The target is a phage transcriptional activator of the RinA family from Bacillales, or possibly one domain of it.

Target sequence: MQAVKLRKSTFKHVEAEICAYPEYQKEIKSIREEIINGQGEVDENFGAGKNSPREPGRPTEKIATRLVTNRRLRHLEEVTEAIEDVYNRLDDTQKKMVKLRYWNRESLGWEAIAYHCNIGRASAFRYREAIVQSIGERIGWK

Starting binder: SSPAERERAQRLLAELLAKFADDPEKAEARREVSEFTFSPEQAAIFLRYEDEDSDPAFRLLIEALSRAGLSPRARGLIFQAFDQ

Here is the predicted structure of the unmutated complex.
Amino acid sequence: MQAVKLRKSTFKHVEAEICAYPEYQKEIKSIREEIINGQGEVDENFGAGKNSPREPGRPTEKIATRLVTNRRLRHLEEVTEAIEDVYNRLDDTQKKMVKLRYWNRESLGWEAIAYHCNIGRASAFRYREAIVQSIGERIGWK
Amino acid sequence: SSPAERERAQRLLAELLAKFADDPEKAEARREVSEFTFSPEQAAIFLRYEDEDSDPAFRLLIEALSRAGLSPRARGLIFQAFDQ
């Protein structure tokens, strides 16, 4: 079966998530640091998962359980992992295009991106569509 | 007013979900969305996007749904429904 073409709103939704990727990574790091460093309560429901603590003073098991059960962290990682999976498979030109379009302080227009990447404008739009489609499929938005 | 807006938003959400009633691949996301109830603020944002399909309204809706704790698949289902 050929890949499902994303429609108007879903395509823009994926692009918004790509744009937000750097902020999502900052939030992931912040949440992980809070859990690892004990900034919040570490112990309230420790042992609710598969790995119950057997001994007092095993904060590594408590930390691992909290990391796995944090809903916000899980949701953010679902999205960032999908973006990373696709990004890491891109060639150098496509990676440059993603950085210039989505992860630059001043987002470049597509003509400037094509120029900086030494590709035709039509190729730039084809790459955009393929990348956005691939990410949407990995998130499950088909 | 606000209660009427929440009712309108919930009705629109139900209409959107109905578009996927026969799609087993979306059943779990449909369940999550069906259990979701808008706050007054969330309802206003949702109805604004439905009324004025604009980039600012779109971004506000994504943020509101994410902060409400909807999973990526549940958020995606809503926008896929708008695409139908």

All structures here, and the effect of every sequence change, are computed predictions rather than measurements.

## Variant 1: Phe82→Leu

If Phe82→Leu were made in the starting binder, binding would probably be weaker. Phe82, in binder helix 5, only grazes target Ser9, and the smaller leucine makes no lasting contact with the target. So little is lost that the ring may matter more for supporting its binder neighbours. The starting design remains the running best.

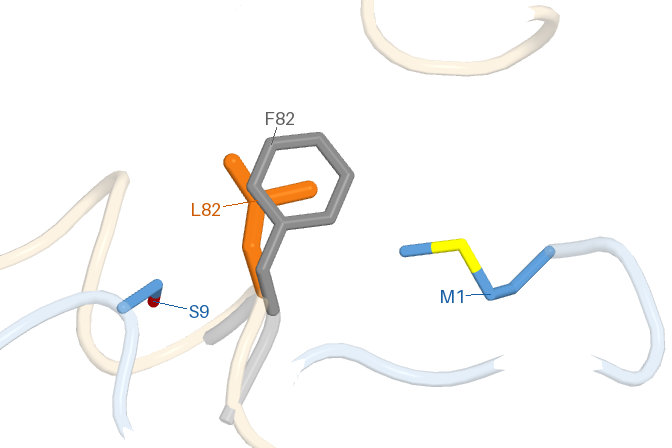
Phe82→Leu near target Met1 and Ser9, with the old side chain in gray, the new one in orange and target residues in blue. The close-ups each come from a single predicted structure, whose polar contacts are dashed; the description keeps to bonds found in a majority of the models.

## Variant 2: Phe36→Leu

For Phe36→Leu, predicted binding to the target is lower. This position lies in a binder loop, and neither side chain touches the target consistently, so the contacts do not explain the result. The ring may help hold the binder's own fold. Phe36 stays.

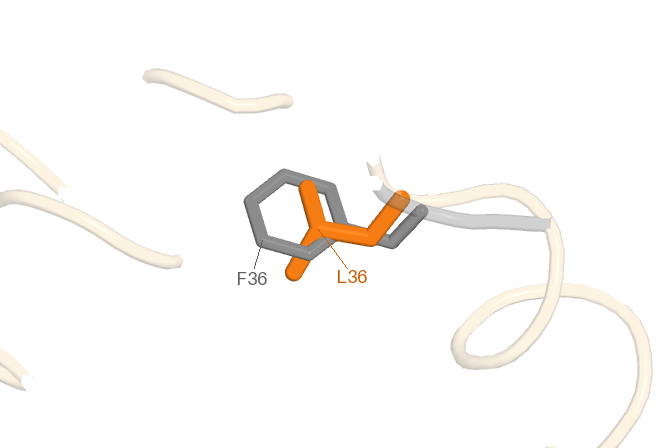
Phe36→Leu, with no target residue near enough to be drawn.

## Variant 3: Asp83→Gln

The Asp83→Gln variant's predicted affinity falls sharply. Asp83, near the end of binder helix 5, rests against target Arg7 and Ser9 and hydrogen bonds to both the backbone and side chains of Ser9 and Thr10. This resembles the way a carboxylate caps the start of a helix. Glutamine, longer and neutral, probably cannot reproduce that geometry, and the variant has no reliable binding mode. The change is dropped.

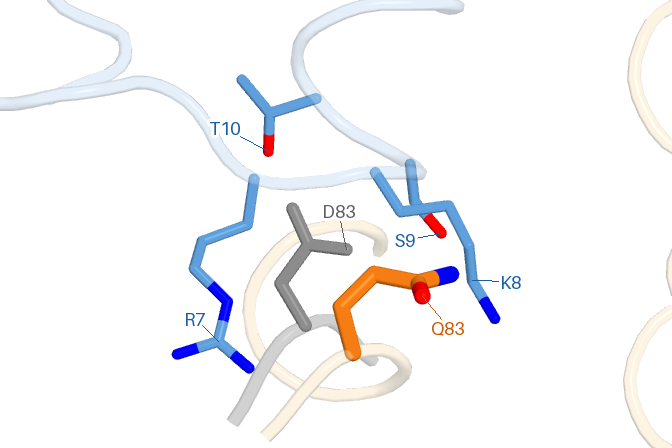
Asp83→Gln, overlaid on the earlier pose, with target Arg7, Lys8, Ser9 and Thr10.

## Variant 4: Phe58→Tyr

If Phe58→Tyr were made, binding would probably be badly compromised. Phe58, in binder helix 4, lies against target Lys12 and His13, whereas the tyrosine variant cannot be placed on the target with confidence. The only addition is a hydroxyl, which suggests that the ring's tip has no spare room or no hydrogen-bonding partner. Phe58 is kept.

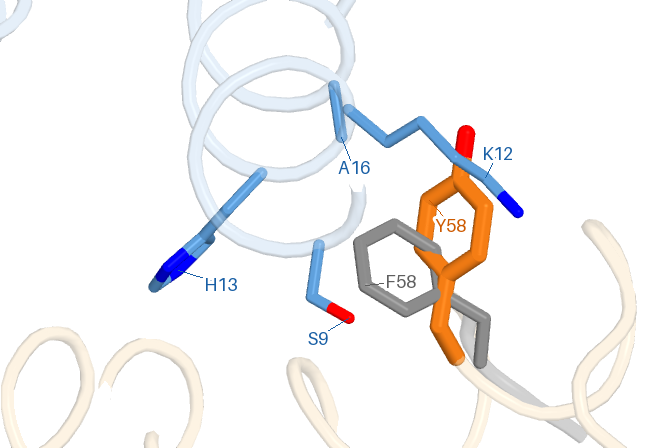
Phe58→Tyr, superposed on the earlier pose, beside target Ser9, Lys12, His13 and Ala16.

## Variant 5: Phe79→Lys

For Phe79→Lys, computed binding is far lower. Phe79 extends from binder helix 5 to cover target Ser9 and His13, and with lysine the model finds no convincing arrangement of the complex. Lysine probably costs twice over, removing a flat, nonpolar surface and bringing positive charge to an already basic part of the target. The running best is unchanged.

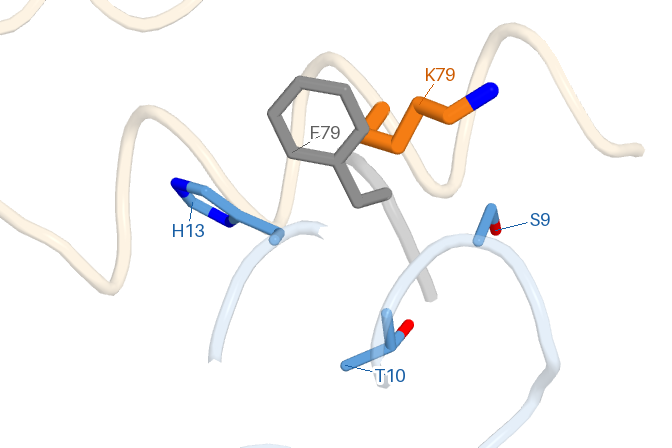
Phe79→Lys with target Ser9, Thr10 and His13.

## Variant 6: Glu25→Tyr

The Glu25→Tyr variant's modelled affinity drops steeply. Glu25, in binder helix 2, just brushes target Lys142, and the variant's position on the target is uncertain. Such a marginal contact does not account for so large a loss, although the acid may offer longer-range attraction to the basic target. Glu25 remains.

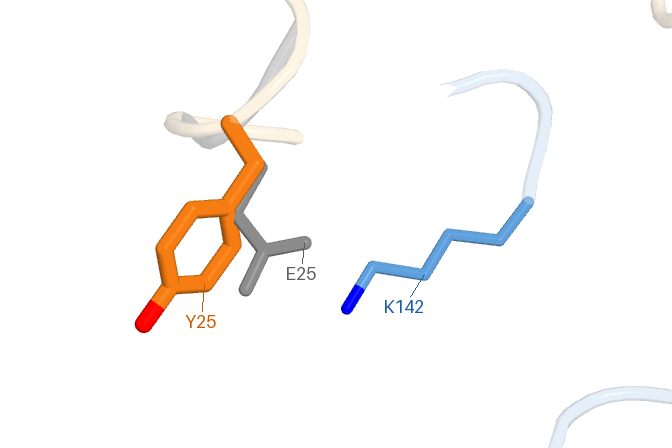
Glu25→Tyr, laid over the earlier pose, near target Lys142.

## Variant 7: Glu32→Pro

With Glu32→Pro, binding would probably be much weaker. Glu32, also in binder helix 2, forms a salt bridge with target Arg71, while the proline variant yields no dependable complex. Proline removes the charge, but it also lacks the backbone NH that a helix needs. This variant cannot separate a lost salt bridge from a distorted helix, and it is set aside.

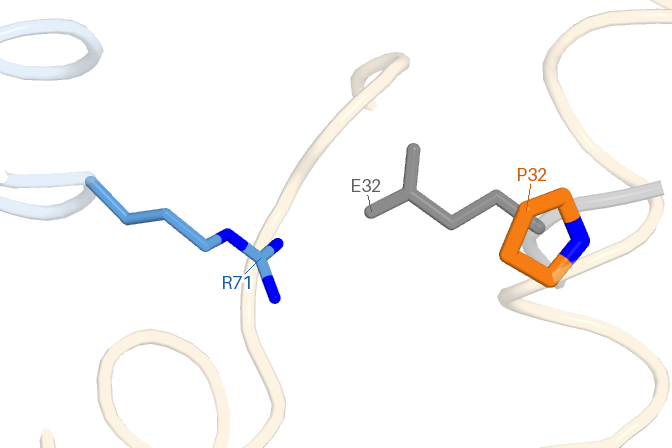
Glu32→Pro, overlaid on the earlier pose, with target Arg71.

## Variant 8: Ser71→Ile

For Ser71→Ile, expected binding is much lower. Ser71 sits in the binder loop leading into helix 5 and touches target His75. With isoleucine, no clear binding mode emerges. Serine often caps a helix from such a position, and a larger side chain could disturb the turn or crowd the histidine. Ser71 is retained.

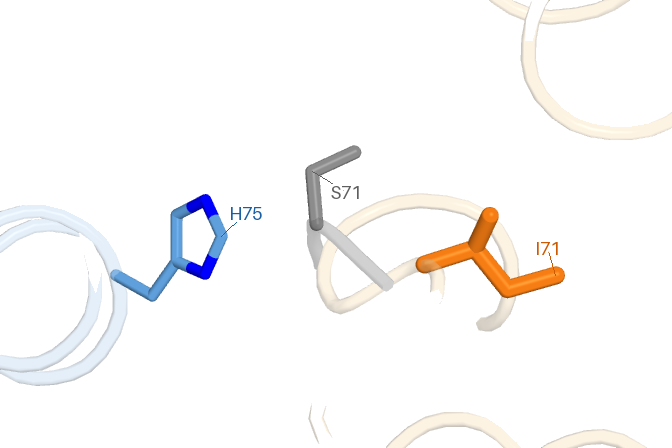
Ser71→Ile, superposed on the earlier pose, next to target His75.

## Variant 9: Pro72→Tyr

The Pro72→Tyr variant's predicted affinity decreases greatly. Pro72, at the start of binder helix 5, nestles against target His75 and Val79, and its backbone hydrogen bonds to target Trp141. The tyrosine variant has no trustworthy placement. A compact, rigid ring appears to suit this spot, and tyrosine's bulk would likely push the backbone away from Trp141. The starting design is still the running best.

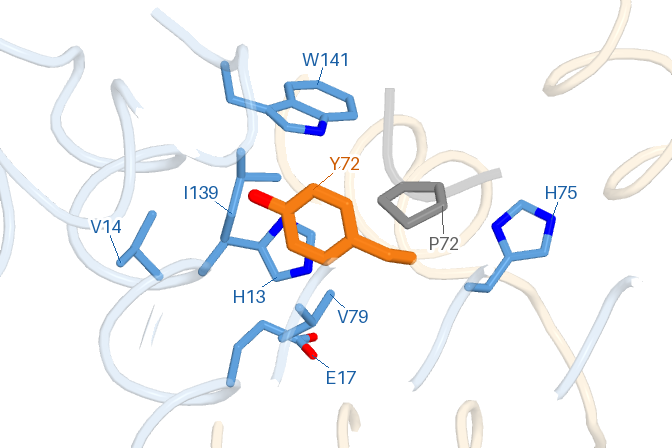
Pro72→Tyr among target residues including His75, Val79, Ile139 and Trp141.

## Variant 10: Ser66→Asn

If Ser66→Asn were made, binding would probably be improved. Ser66, in binder helix 4, hydrogen bonds to target Arg72. Asparagine keeps that partner and also bonds to target Tyr24. Its amide reaches a little farther and can both donate and accept hydrogen bonds, which plausibly lets it bridge the two residues. This variant becomes the running best.

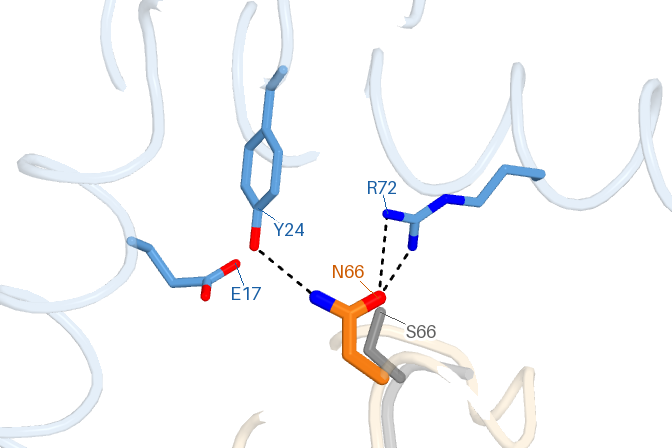
Ser66→Asn with target Glu17, Tyr24 and Arg72.

## Variant 11: Ile62→Arg

For Ile62→Arg, added to the design carrying Asn66, predicted binding is higher. Ile62, in binder helix 4, touches only target His13. Arginine lies along His13 and Ala16, forms a salt bridge with target Glu17 and hydrogen bonds to Tyr24. Binder Arg75 also gains a hydrogen bond to His13. The likely advantage is that arginine's stem preserves the nonpolar contact while its charged tip reaches partners that isoleucine cannot use. The running best now carries Ile62→Arg + Ser66→Asn.

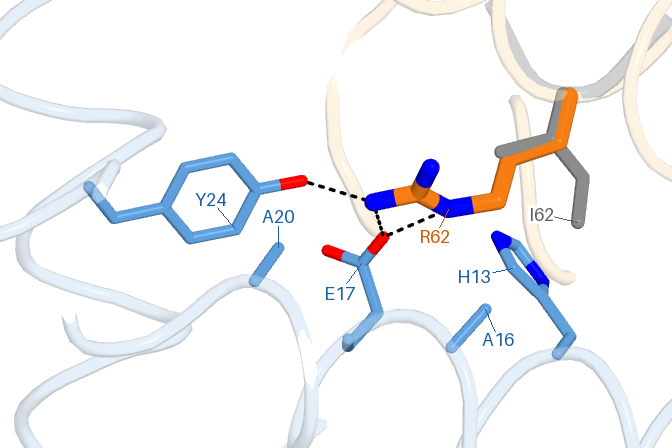
Ile62→Arg with target His13, Ala16, Glu17, Ala20 and Tyr24.

## Variant 12: Asp83→Trp

The Asp83→Trp variant's computed affinity falls far below that of the running best. Aspartate's hydrogen bonds to target Ser9 and Thr10 are still present in the running best, but with tryptophan the complex is poorly defined. A bulky indole cannot accept those bonds and probably fits badly against the target backbone. The change is not kept.

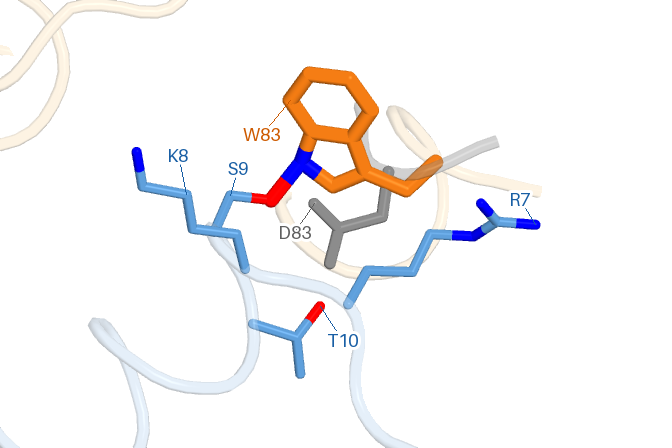
Asp83→Trp beside target Arg7, Lys8, Ser9 and Thr10.

## Variant 13: Asp83→Ala

If Asp83→Ala were made, binding would probably be severely weakened. Again the model settles on no credible complex. Alanine is too small to crowd target Ser9 or Thr10, so bulk alone cannot explain the losses at this binder position. Taken with glutamine and tryptophan, it points to a need for the carboxylate itself. Asp83 stays.

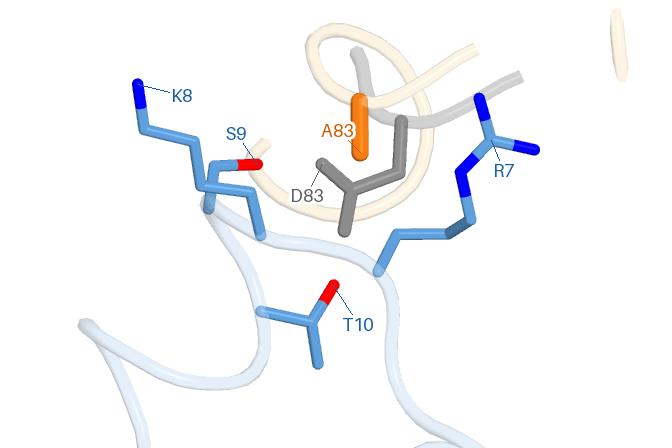
Asp83→Ala with target Arg7, Lys8, Ser9 and Thr10.

## Variant 14: Asn66→Lys

For Asn66→Lys, modelled binding is far lower. Binder Asn66 hydrogen bonds to target Tyr24 and Arg72, whereas lysine merely leans on Tyr24. The bond from binder Arg75 to target His13 also disappears. Unlike serine and asparagine, lysine cannot accept a hydrogen bond from Arg72, and its charge probably repels both that residue and binder Arg62. Asn66 is retained.

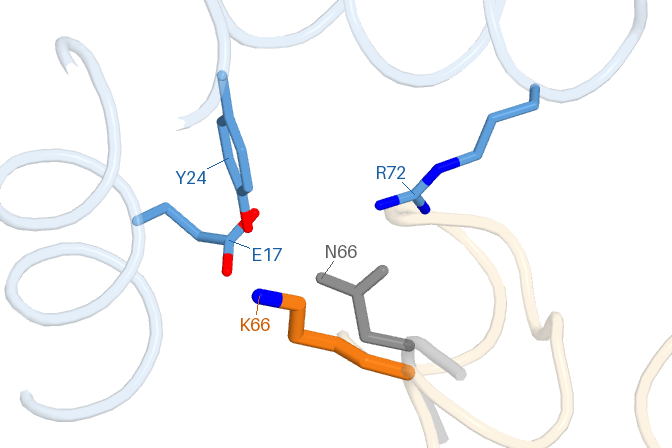
Asn66→Lys near target Glu17, Tyr24 and Arg72.

## Variant 15: Ser71→Gln

The Ser71→Gln variant's predicted affinity decreases sharply. Glutamine keeps serine's contact with target His75, and also touches and hydrogen bonds to target Arg72. Elsewhere, binder Glu28 pairs with target Arg74, the backbone of binder Asp53 bonds to target Lys12, and binder Pro72 meets target Trp141.

However, binder Asn66 loses its bonds to Tyr24 and Arg72, and binder Lys26 loses its bond to the backbone of target Lys142. The longer side chain seems to compete for Arg72 and shift the binder, so that the new contacts come at the expense of more useful ones. As with isoleucine, enlarging Ser71 is unfavorable, and the serine stays.

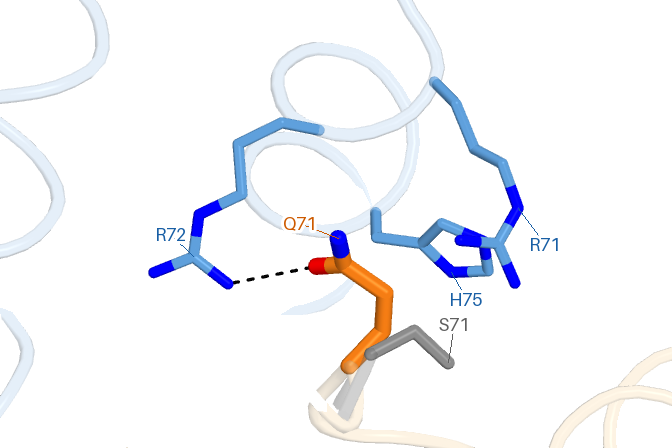
Ser71→Gln, with the earlier binder laid onto the new pose, near target Arg71, Arg72 and His75.

## Variant 16: Arg75→Trp

With Arg75→Trp, binding would probably be greatly reduced. Arg75, in binder helix 5, forms a salt bridge with target Glu17 and a hydrogen bond with His13. The tryptophan variant cannot be positioned reliably. It gives up the charge that complements Glu17, and its broad ring may not fit where a slender arginine does. The running best keeps Arg75.

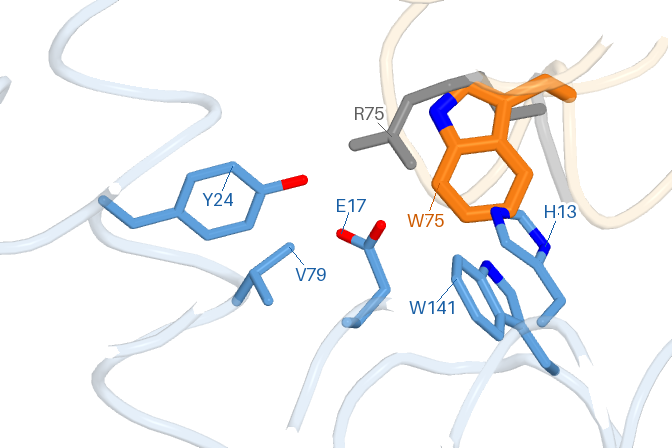
Arg75→Trp, overlaid on the earlier pose, with target His13, Glu17, Tyr24, Val79 and Trp141.

## Variant 17: Asp55→Glu

For Asp55→Glu, predicted binding is essentially steady. Asp55, in binder helix 4, forms a salt bridge with target Lys12, which glutamate only skims. Binder Arg75 also loses its hydrogen bond to target His13. Neither interaction appears decisive by itself, and keeping a negative charge near Lys12 may be enough. With no clear gain, the change is not carried forward.

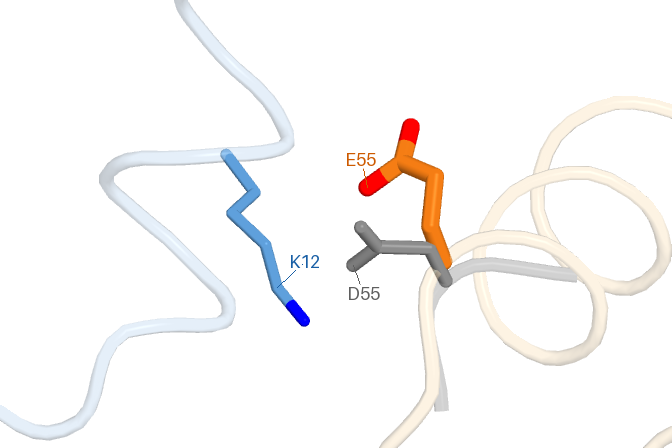
Asp55→Glu next to target Lys12.

## Variant 18: Phe82→Tyr

The Phe82→Tyr variant's affinity is predicted to be roughly maintained. In place of phenylalanine's faint contact with target Ser9, tyrosine rests against target Arg7. Binder Asp53 and the backbone of binder Tyr49 also engage Arg7, while binder Asp83 loses its contact with Arg7 and its hydrogen bond to the Ser9 side chain. These gains and losses seem to cancel. Given the drop with leucine, position 82 appears to prefer an aromatic ring. Phe82 stays.

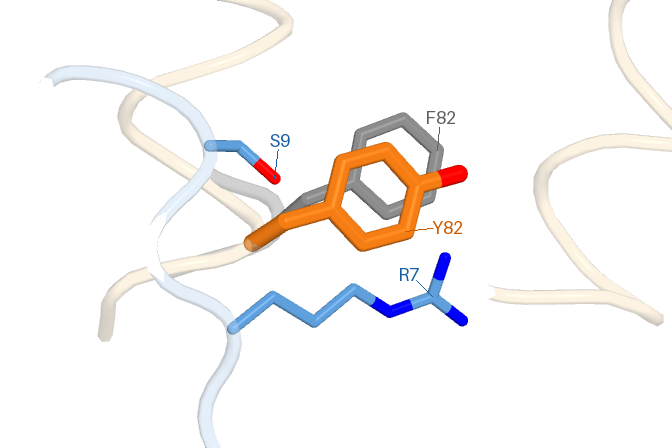
Phe82→Tyr with target Arg7 and Ser9.

## The final design and what the target favors

The best design overall is Ile62→Arg + Ser66→Asn. It is predicted to bind far better than the starting design, and its interface is modelled with confidence.

Final binder: SSPAERERAQRLLAELLAKFADDPEKAEARREVSEFTFSPEQAAIFLRYEDEDSDPAFRLLREALNRAGLSPRARGLIFQAFDQ

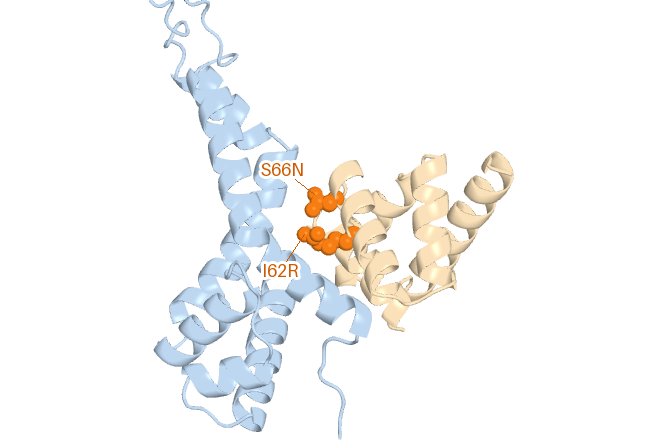
The whole final complex, with the target in pale blue, the binder in pale orange and the changed side chains, Arg62 and Asn66, as orange spheres.

The predictions favor an interface carried by binder helices 4 and 5. It needs a short carboxylate at Asp83 to meet target Ser9 and Thr10, and phenylalanines at binder positions 58 and 79 around target His13. Binder Arg62 and Arg75 complement target Glu17, while a neutral amide at binder position 66 links target Tyr24 and Arg72. Both improvements come from reaching extra polar partners, including Tyr24 in each case, while keeping the original contact. Near target His75, Val79 and Trp141, the compact binder pair Ser71 and Pro72 is preferred.

There is some latitude at the edges, where binder position 55 accepts either acid and position 82 either phenylalanine or tyrosine. The predictions argue against replacing Asp83, enlarging binder residues 58, 71 or 72, trading Arg75 for a bulky aromatic, putting lysine at 66 or 79, or placing proline at 32 in helix 2. Binder Glu25 and Phe36 are also best kept, although they make little or no contact with the target.